Target, a DUF3297 family protein from Burkholderiales: MNGTTQLPPLPDRLSIDPRSPHHVAAVFEHDVGIRLNDKERQDVEEYCISEGWIKVPAGKTLDRKGHPLLIKLKGKVEAFYR

Starting antibody Fv: VH: EVQLQESGAELMKPGASVKISCKATGYDIEEYSTEWIKQRPGHSLEWIGEIDLISEIIYYNEKVKGKVTFTADASSNTAYMQLSSLTSEDSAVYYCARLTYEDDYWGQGTTLTVSS VL: DIELTQSPATLSVTPGDSVSLSCRASQSVSKYLHWYQQKSHESPRLLIKYADQLDSGIPSRFSGSGSGTDFTLSINSVETEDFGVYFCQQSNSDTLTFGGGTKLDIK

Predicted structure:
């Protein structure tokens, strides 16, 4: 009998990058949403609720390897499961 | 105008440690990775690694793990590379660089000579 | 690591000659292959990015071609300022690597 998987608590700080110390693999088994100043964003690579910022791609700017350069946007941060 | 200014030449004895600085002007080092490259006399360029302050990820070439440590100070807009337990194989020119998809900026190079 | 093999090691030419320099990768680097020029006591200078894109301010006598594993830098009508060492560099992996270089000497 398959039960409902319990949702891990969303951490204060979370990164999609598996190499980050703030990566929590169990959270990414679920669909996570992020709001900055009450507006949802789809491009968030890392957030911190207590410090009030998200990290997102800096437009289309890329590094030499073709990976997005990031910028930090400050504001009220909320994380949630869909 | 983007510029990378490295610290001056160093003459060191084997076994010592040295810290090379790379001061950036014209941009914020928190917004780009800083690359470090070694070139021994008469040899090719060797990528040592990179530090990315936004992602807080540091990559070291496996060949230099335990030899090299990268740090940075955002308030002075300066990146640093420390080399430990120096040997004659560490005698080289060391470059810092900002390498993006679109463009390059290189420091002038820091010459390190390790001799007894 | 992706190994880059450059040939020839040294190329002696007279100004006005046209030359081609080879860089071969140990595995595909797609178009993530770049060419640098380095003169004595100078930092490397980017010439060609992403196999075939001329960097800003580089003379049009320089051109690049190739994809995957085999790449060529061409210099049409070499000028005296072109003598130095040429390196290829790949960026299709977490570890950036450079070729061993081709020295372009005056004959």
């Amino acid at each position: 009998m398959n039960g409902t998987t319990q949702l891990p608590p969303l951490p204060d700080r979370l990164s999609i990058d598996p190499r980050s110390p703030h990566h929590v693999a169990a959270v990414f088994e679920h669909d996570v949403g992020i709001r900055l100043n009450d507006k949802e964003r789809q491009d968030v690579e890392e957030y911190c609720i207590s410090e009030g910022w998200i990290k997102v791609p800096a437009g289309k700017t890329l590094d030499r390897k073709g990976h997005p350069l990031l910028i930090k946007l400050k504001g009220k941060v909320e994380a949630f499961y869909r | 105008e983007v510029q990378l200014q490295e610290s001056g030449a160093e003459l060191m004895k084997p076994g010592a440690s040295v810290k090379i600085s790379c001061k950036a002007t014209g941009y914020d080092i928190e917004e780009y990775s800083t690359e470090w490259i070694k070139q021994r006399p008469g040899h090719s360029l060797e990528w040592i690694g990179e530090i990315d302050l936004i992602s807080e990820i540091i990559y070291y070439n496996e060949k230099v793990k335990g030899k090299v440590t990268f740090t940075a100070d955002a308030s002075s807009n300066t990146a640093y590379m420390q080399l430990s337990s120096l040997t004659s194989e560490d005698s080289a020119v060391y470059y810092c660089a900002r390498l993006t998809y679109e463009d390059d900026y290189w420091g002038q190079g820091t010459t390190l000579t390790v001799s007894s | 690591d992706i190994e880059l093999t450059q040939s020839p090691a040294t190329l002696s030419v007279t100004p006005g000659d046209s030359v081609s320099l080879s860089c071969r990768a140990s595995q595909s680097v797609s178009k993530y292959l770049h060419w640098y020029q380095q003169k004595s006591h100078e930092s490397p200078r980017l010439l060609i990015k992403y196999a075939d894109q001329l960097d800003s301010g580089i003379p049009s006598r320089f051109s690049g071609s190739g994809s995957g594993t085999d790449f060529t830098l061409s210099i049409n009508s070499v000028e005296t300022e072109d003598f130095g060492v040429y390196f290829c560099q790949q960026s299709n992996s977490d570890t950036l690597t450079f070729g061993g270089g081709t020295k372009l000497d005056i004959k």

The site centers on the target's Arg64 and Lys65, positively charged loop residues held between the antibody's heavy and light chains. Nearby target strands present Lys55, Leu62, Asp63, Leu70 and Lys72. Numbering is sequential along each chain. Every structure and binding outcome here is computed, and none is measured.

Round 1 puts aspartate in place of heavy Glu56, which forms a salt bridge with target Arg13, and glycine in place of light Asp94, whose backbone hydrogen-bonds to target Lys65. Does predicted binding improve on the starting baseline?

Prediction: No, it declines, and the baseline stays. The variant cannot be placed reliably on the target. Aspartate's shorter reach or glycine's flexibility and lack of charge could be responsible.

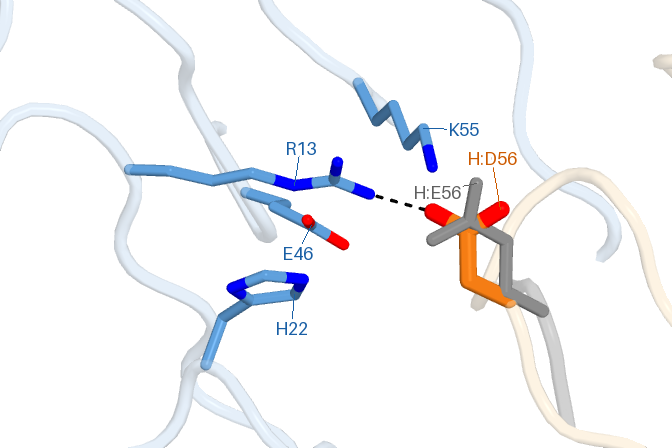
Aspartate (orange) in place of heavy Glu56 (gray), with target Arg13, His22, Glu46 and Lys55 in blue. Dashes in these pictures mark polar contacts in a single prediction; a bond that most other predictions lack is treated as absent in the text.

Round 2 puts phenylalanine in place of heavy Tyr59, which has no lasting target contact, and glutamate in place of light Tyr32, which rests against target Lys65. Should we expect improvement?

Prediction: Yes, and this becomes the baseline. Heavy Phe59 only grazes target Arg19, as light Glu32 does target Arg64. Heavy Glu50 gains a salt bridge with target Arg19, and heavy Leu99 a backbone-to-backbone hydrogen bond with target Arg64. Added negative charge plausibly suits the basic loop, though neither replacement is tested alone.

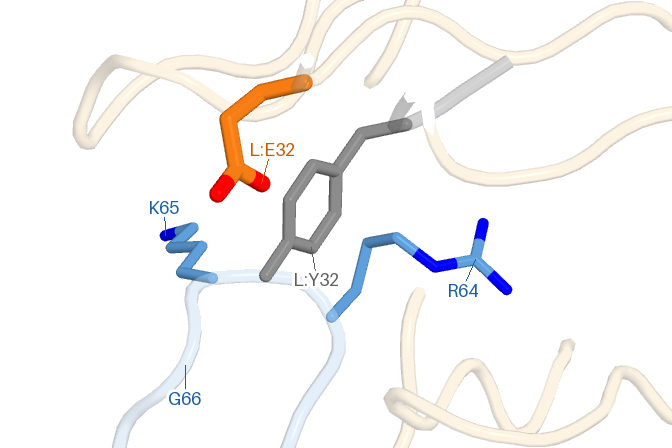
Glutamate in place of light Tyr32, with target Arg64, Lys65 and Gly66.

Round 3 puts glutamine in place of heavy Asp103, which brushes target Arg64, and tryptophan in place of light Ser91, which lies against that arginine and hydrogen-bonds to its backbone. Weaker or stronger in the model?

Prediction: Far weaker, so the baseline stands. No dependable bound arrangement emerges. Tryptophan lacks serine's hydroxyl and may crowd the arginine, while glutamine removes a nearby negative charge.

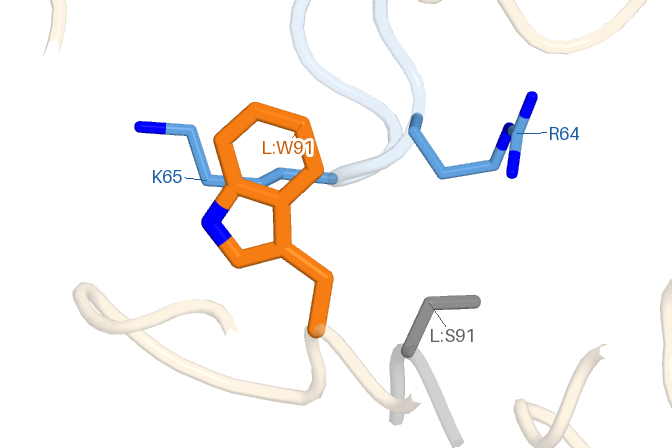
Tryptophan in place of light Ser91, with target Arg64 and Lys65.

Round 4 puts valine in place of heavy Ile57, which contacts target Asp17 and Arg19, and asparagine in place of heavy Thr100, whose backbone hydrogen-bonds to target Arg64. Which word fits the expected binding, stronger or weaker?

Prediction: Weaker, and both are dropped. The new contacts are uncertain. Threonine's branched side chain may help shape its loop, and valine offers less surface than isoleucine.

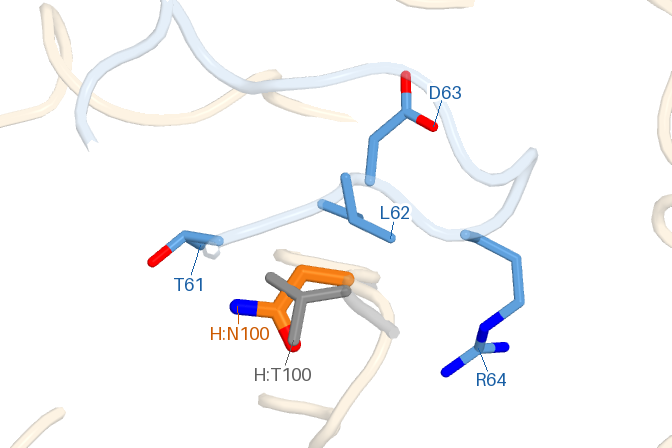
Asparagine in place of heavy Thr100, with target Thr61, Leu62, Asp63 and Arg64.

Round 5 puts glutamine in place of heavy Glu50, salt-bridged to target Arg19 and Lys65, and phenylalanine in place of heavy Tyr101, which leans on target Leu62 and pairs with its backbone. Do we lose predicted affinity?

Prediction: Yes, it falls, and the baseline stays. Heavy Phe101 keeps tyrosine's contacts, but heavy Gln50 trades the salt bridges for a hydrogen bond to target Lys65. Light Tyr50 also loses its bond to target Arg64's backbone. The missing charge seems the likelier cause.

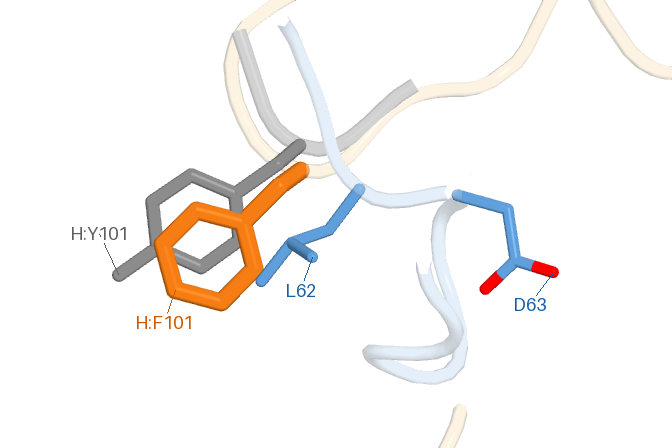
Phenylalanine in place of heavy Tyr101, with target Leu62 and Asp63.

Round 6 puts lysine in place of heavy Glu31 and Ser33, both skimming target Leu69, and glycine in place of heavy Ile54, which contacts target Lys55 and Leu70. It adds asparagine in place of light Asp94, backbone-bonded to target Lys65. Is this variant expected to bind worse?

Prediction: No, better, making it the baseline. Heavy Lys33 rests against target Leu69 and forms a salt bridge with target Asp63, despite the like charge of target Lys65 nearby. Heavy Gly54 and Ser55 pair with the backbones of target Lys72 and Leu70 respectively, while the salt bridges to target Arg13 and Arg19 disappear. Contacts at heavy 31 and light 94 are unchanged. Glycine may let its loop settle along the strand and the new charge pair may help, but neither effect is isolated.

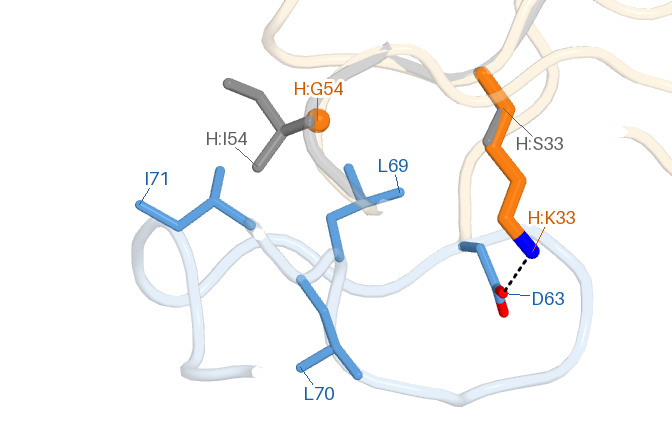
Glycine in place of heavy Ile54 and lysine in place of heavy Ser33, with target Asp63, Leu69, Leu70 and Ile71, the old binder overlaid on the new pose.

Round 7 puts isoleucine in place of heavy Leu99, which flanks target Arg64, and lysine in place of heavy Tyr101, which covers target Leu62 and Gly66 and pairs with the neighboring backbone. Does computed binding improve on the baseline?

Prediction: No, it declines, and neither is kept. Most contacts persist, but heavy Lys101 no longer meets target Gly66. A positive charge replacing a ring may suit this basic loop poorly, and isoleucine's different branching could also contribute.

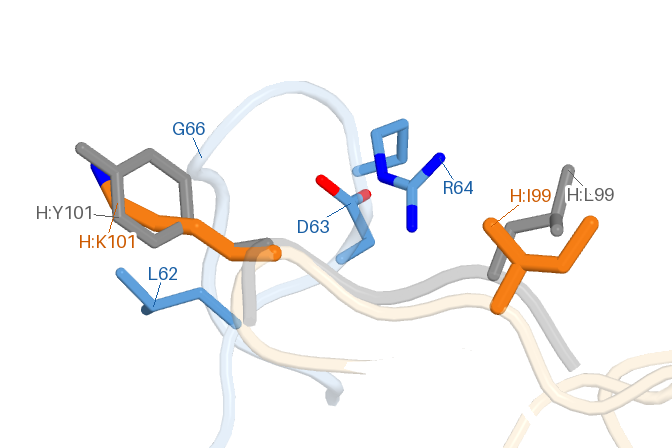
Lysine in place of heavy Tyr101 and isoleucine in place of heavy Leu99, with target Leu62, Asp63, Arg64 and Gly66.

Round 8 puts arginine in place of heavy Asp52, which grazes target Leu70, and phenylalanine in place of heavy Tyr101, over target Leu62 and Gly66. It also puts phenylalanine in place of light Tyr50, bonded to target Arg64's backbone, and tyrosine in place of light Ser93, which brushes target Lys65. Should we expect improvement?

Prediction: No, expect a large decline, so the baseline holds. Heavy Arg52 finds no stable partner, and light Phe50 loses the hydrogen bond. Heavy Glu50's bridge to target Lys65 and heavy Ser55's bond to target Leu70 also go. Heavy Phe101 keeps its contacts, while light Tyr93 gains a backbone bond to target Lys65. A bulky positive residue and the lost light-chain hydroxyl are plausible causes.

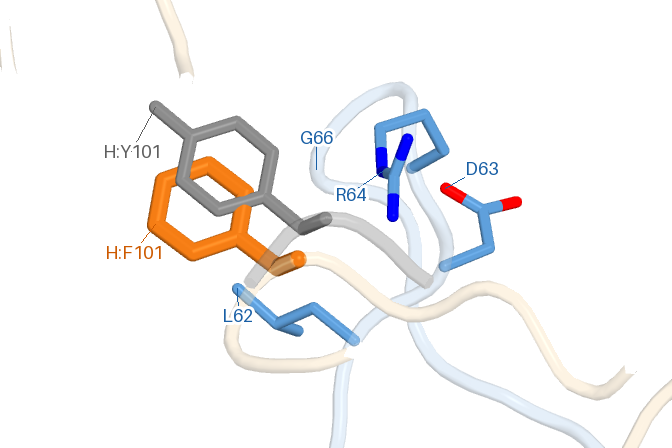
Phenylalanine in place of heavy Tyr101, with target Leu62, Asp63, Arg64 and Gly66.

Round 9 puts leucine in place of heavy Phe59, which lacks a consistent target contact, and tryptophan in place of heavy Tyr101, over target Leu62 and Gly66. Is modelled binding weaker or stronger?

Prediction: Neither, and the baseline is unchanged. Heavy Trp101 keeps the existing contacts and reaches target Lys65, which loses its contacts with heavy Glu50 and light Leu96. Gains and losses may cancel.

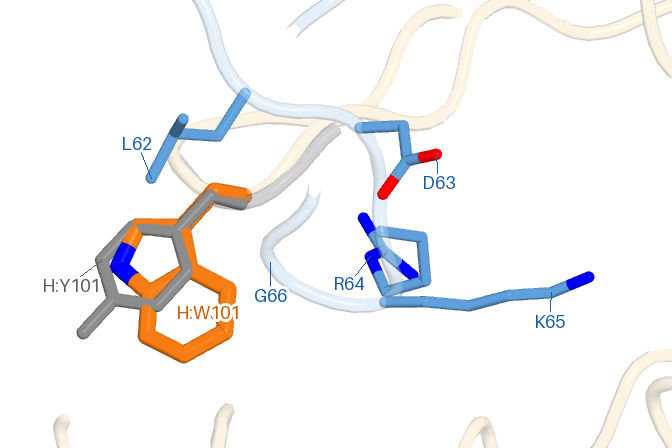
Tryptophan in place of heavy Tyr101, with target Leu62 through Gly66.

Round 10 puts glutamate in place of heavy Asp52, which grazes target Leu70, and tryptophan in place of light His34, which lies against target Arg64. Which describes the predicted binding, stronger or weaker?

Prediction: Stronger, and both enter the baseline. Heavy Glu52 hydrogen-bonds to target Leu70's backbone, probably thanks to its longer reach, and light Trp34 stays against the arginine. Heavy Tyr101 gains contact with target Arg64 and Lys65 but loses its bond to target Asp63, and light Tyr50 loses its bond to target Arg64. Either replacement could supply the gain.

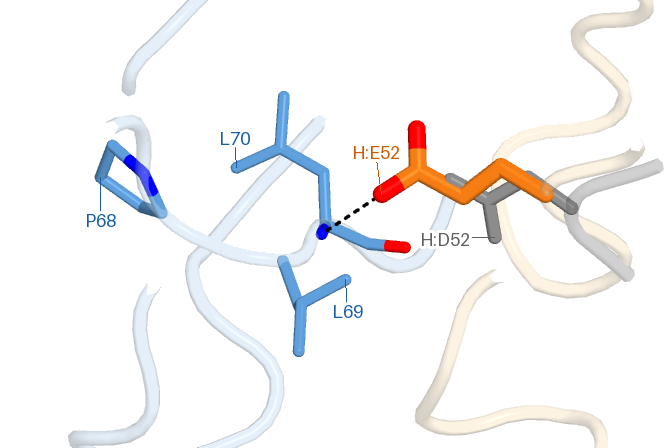
Glutamate in place of heavy Asp52, with target Pro68, Leu69 and Leu70.

Round 11 puts threonine in place of heavy Ile57, which skims target Lys55, and aspartate in place of light Asn94, backbone-bonded to target Lys65. Do we lose predicted affinity?

Prediction: No, we gain it, and the baseline takes both. Heavy Thr57 hydrogen-bonds to target Lys55, and light Asp94 keeps the backbone bond. A hydroxyl near one lysine and a negative charge near the other may each help.

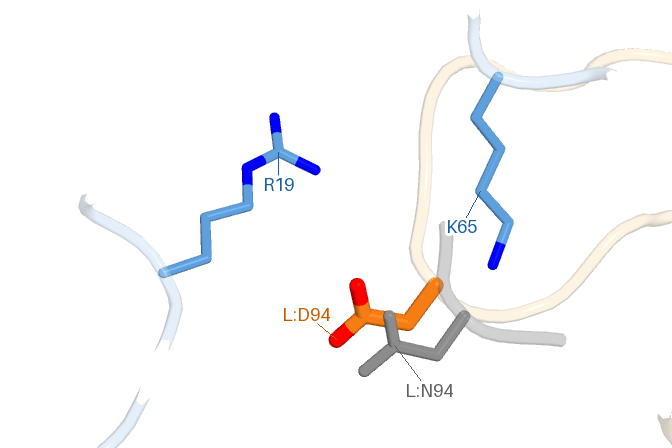
Aspartate in place of light Asn94, with target Arg19 and Lys65.

Round 12 puts alanine in place of heavy Thr57, bonded to target Lys55, and phenylalanine in place of heavy Tyr101, which spans target Leu62 and Arg64 through Gly66. Is this variant expected to bind worse?

Prediction: No, about equally, and the baseline stays. Heavy Ala57 loses the hydrogen bond, suggesting that it is dispensable. Heavy Phe101 gives up contact with target Arg64 and Lys65 but regains backbone pairing with target Asp63, which may compensate.

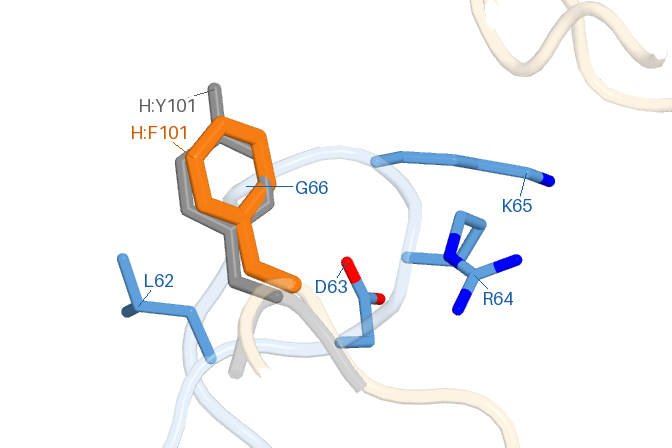
Phenylalanine in place of heavy Tyr101, with target Leu62 through Gly66.

Round 13 changes the light chain, with asparagine in place of Glu32 and Asp94, histidine in place of Trp34 and phenylalanine in place of Leu96. All the old residues meet target Arg64 or Lys65, light Glu32 only faintly. Does computed binding improve on the baseline?

Prediction: No, it is on a par, and none is kept. Light Asn32 has no lasting contact, while the others retain their partners. Light Tyr50 regains its bond to target Arg64. The tolerance for histidine hints that heavy Glu52 matters more in round 10, without proving it.

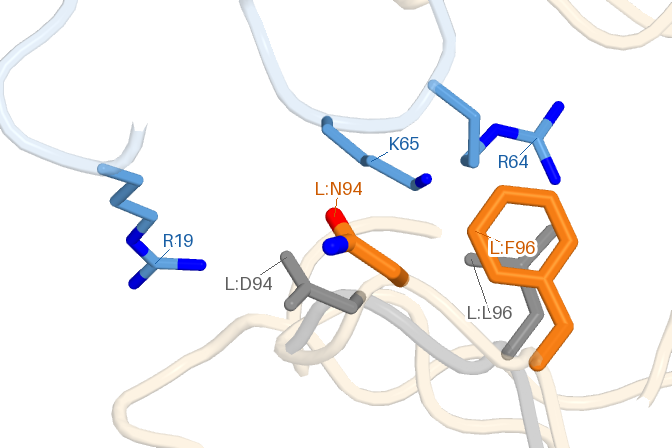
Phenylalanine in place of light Leu96 and asparagine in place of light Asp94, with target Arg19, Arg64 and Lys65.

Round 14 puts isoleucine in place of heavy Leu99, lysine in place of heavy Tyr101, asparagine in place of heavy Asp104 and arginine in place of light Leu96. All the old residues contact target Arg64, the aspartate through a salt bridge. Should we expect improvement?

Prediction: No, expect a steep decline, leaving the baseline intact. The complex cannot be modelled with confidence. Removing an acid while adding positive charges probably makes the pocket repel the target's arginine.

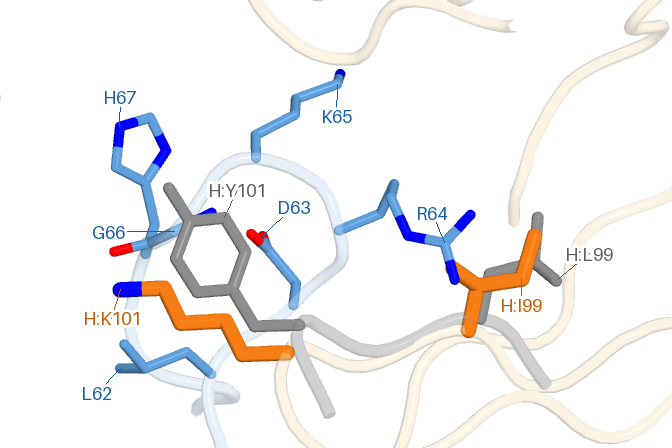
Lysine in place of heavy Tyr101 and isoleucine in place of heavy Leu99, overlaid on the earlier design's pose, with target Leu62 through His67.

Round 15 puts lysine in place of heavy Gly54, paired with target Lys72's backbone, and asparagine in place of heavy Ser55, against target Lys55 and Leu70. It also puts glutamine in place of heavy Leu99 and proline in place of heavy Thr100, both contacting target Arg64. Weaker or stronger in the model?

Prediction: Far weaker, and all are dropped. With no reliable placement, the reasons are conjecture. Lysine may hinder the loop's approach to a lysine-rich surface, and proline may distort the backbone that bonds to target Arg64.

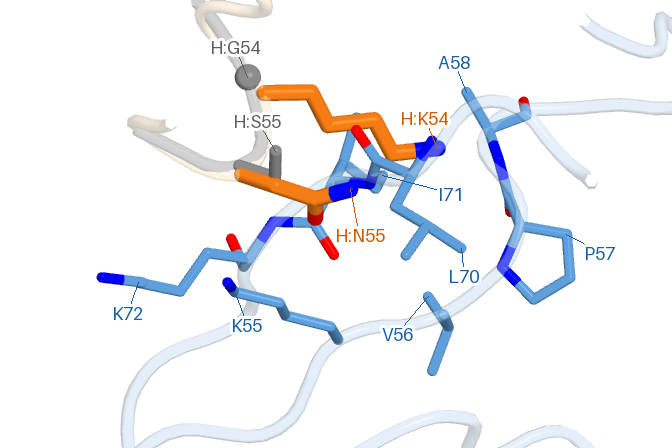
Lysine in place of heavy Gly54 and asparagine in place of heavy Ser55, overlaid on the earlier design's pose, with target Lys55, Leu70 and Lys72.

The best design comes from round 11 and is predicted to bind far better than the start, with a confidently modelled interface. It carries heavy Lys31, Lys33, Glu52, Gly54, Thr57 and Phe59, plus light Glu32 and Trp34.

Its sequence: VH: EVQLQESGAELMKPGASVKISCKATGYDIEKYKTEWIKQRPGHSLEWIGEIELGSETIFYNEKVKGKVTFTADASSNTAYMQLSSLTSEDSAVYYCARLTYEDDYWGQGTTLTVSS VL: DIELTQSPATLSVTPGDSVSLSCRASQSVSKELWWYQQKSHESPRLLIKYADQLDSGIPSRFSGSGSGTDFTLSINSVETEDFGVYFCQQSNSDTLTFGGGTKLDIK

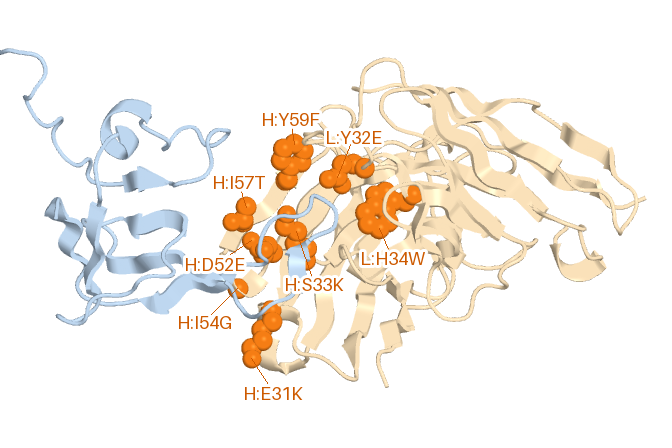
The final complex, target pale blue and binder pale orange, with side chains that differ from the start as orange spheres.

What does this target want from a binder? The predictions favor an acidic, close-fitting pocket for its Arg64 and Lys65. Heavy Asp104 and Glu50 supply the charge, and light Tyr36, Gln89 and a small Ser91 supply hydrogen bonds. Heavy Leu99 and Thr100 line the pocket, with a ring at light 34, a hydrophobic residue at light 96 and an aromatic one at heavy 101. Along the target's strands, they favor heavy Lys33 opposite target Asp63, heavy Glu52 reaching target Leu70 and a compact heavy Gly54 beside target Lys72.

They disfavor combinations that neutralize the pocket's acids, put bulk at light 91 or proline at heavy 100, or add positive charge at heavy 52, 54 or 101 or light 96. Because the replacements come in groups, each preference remains an inference.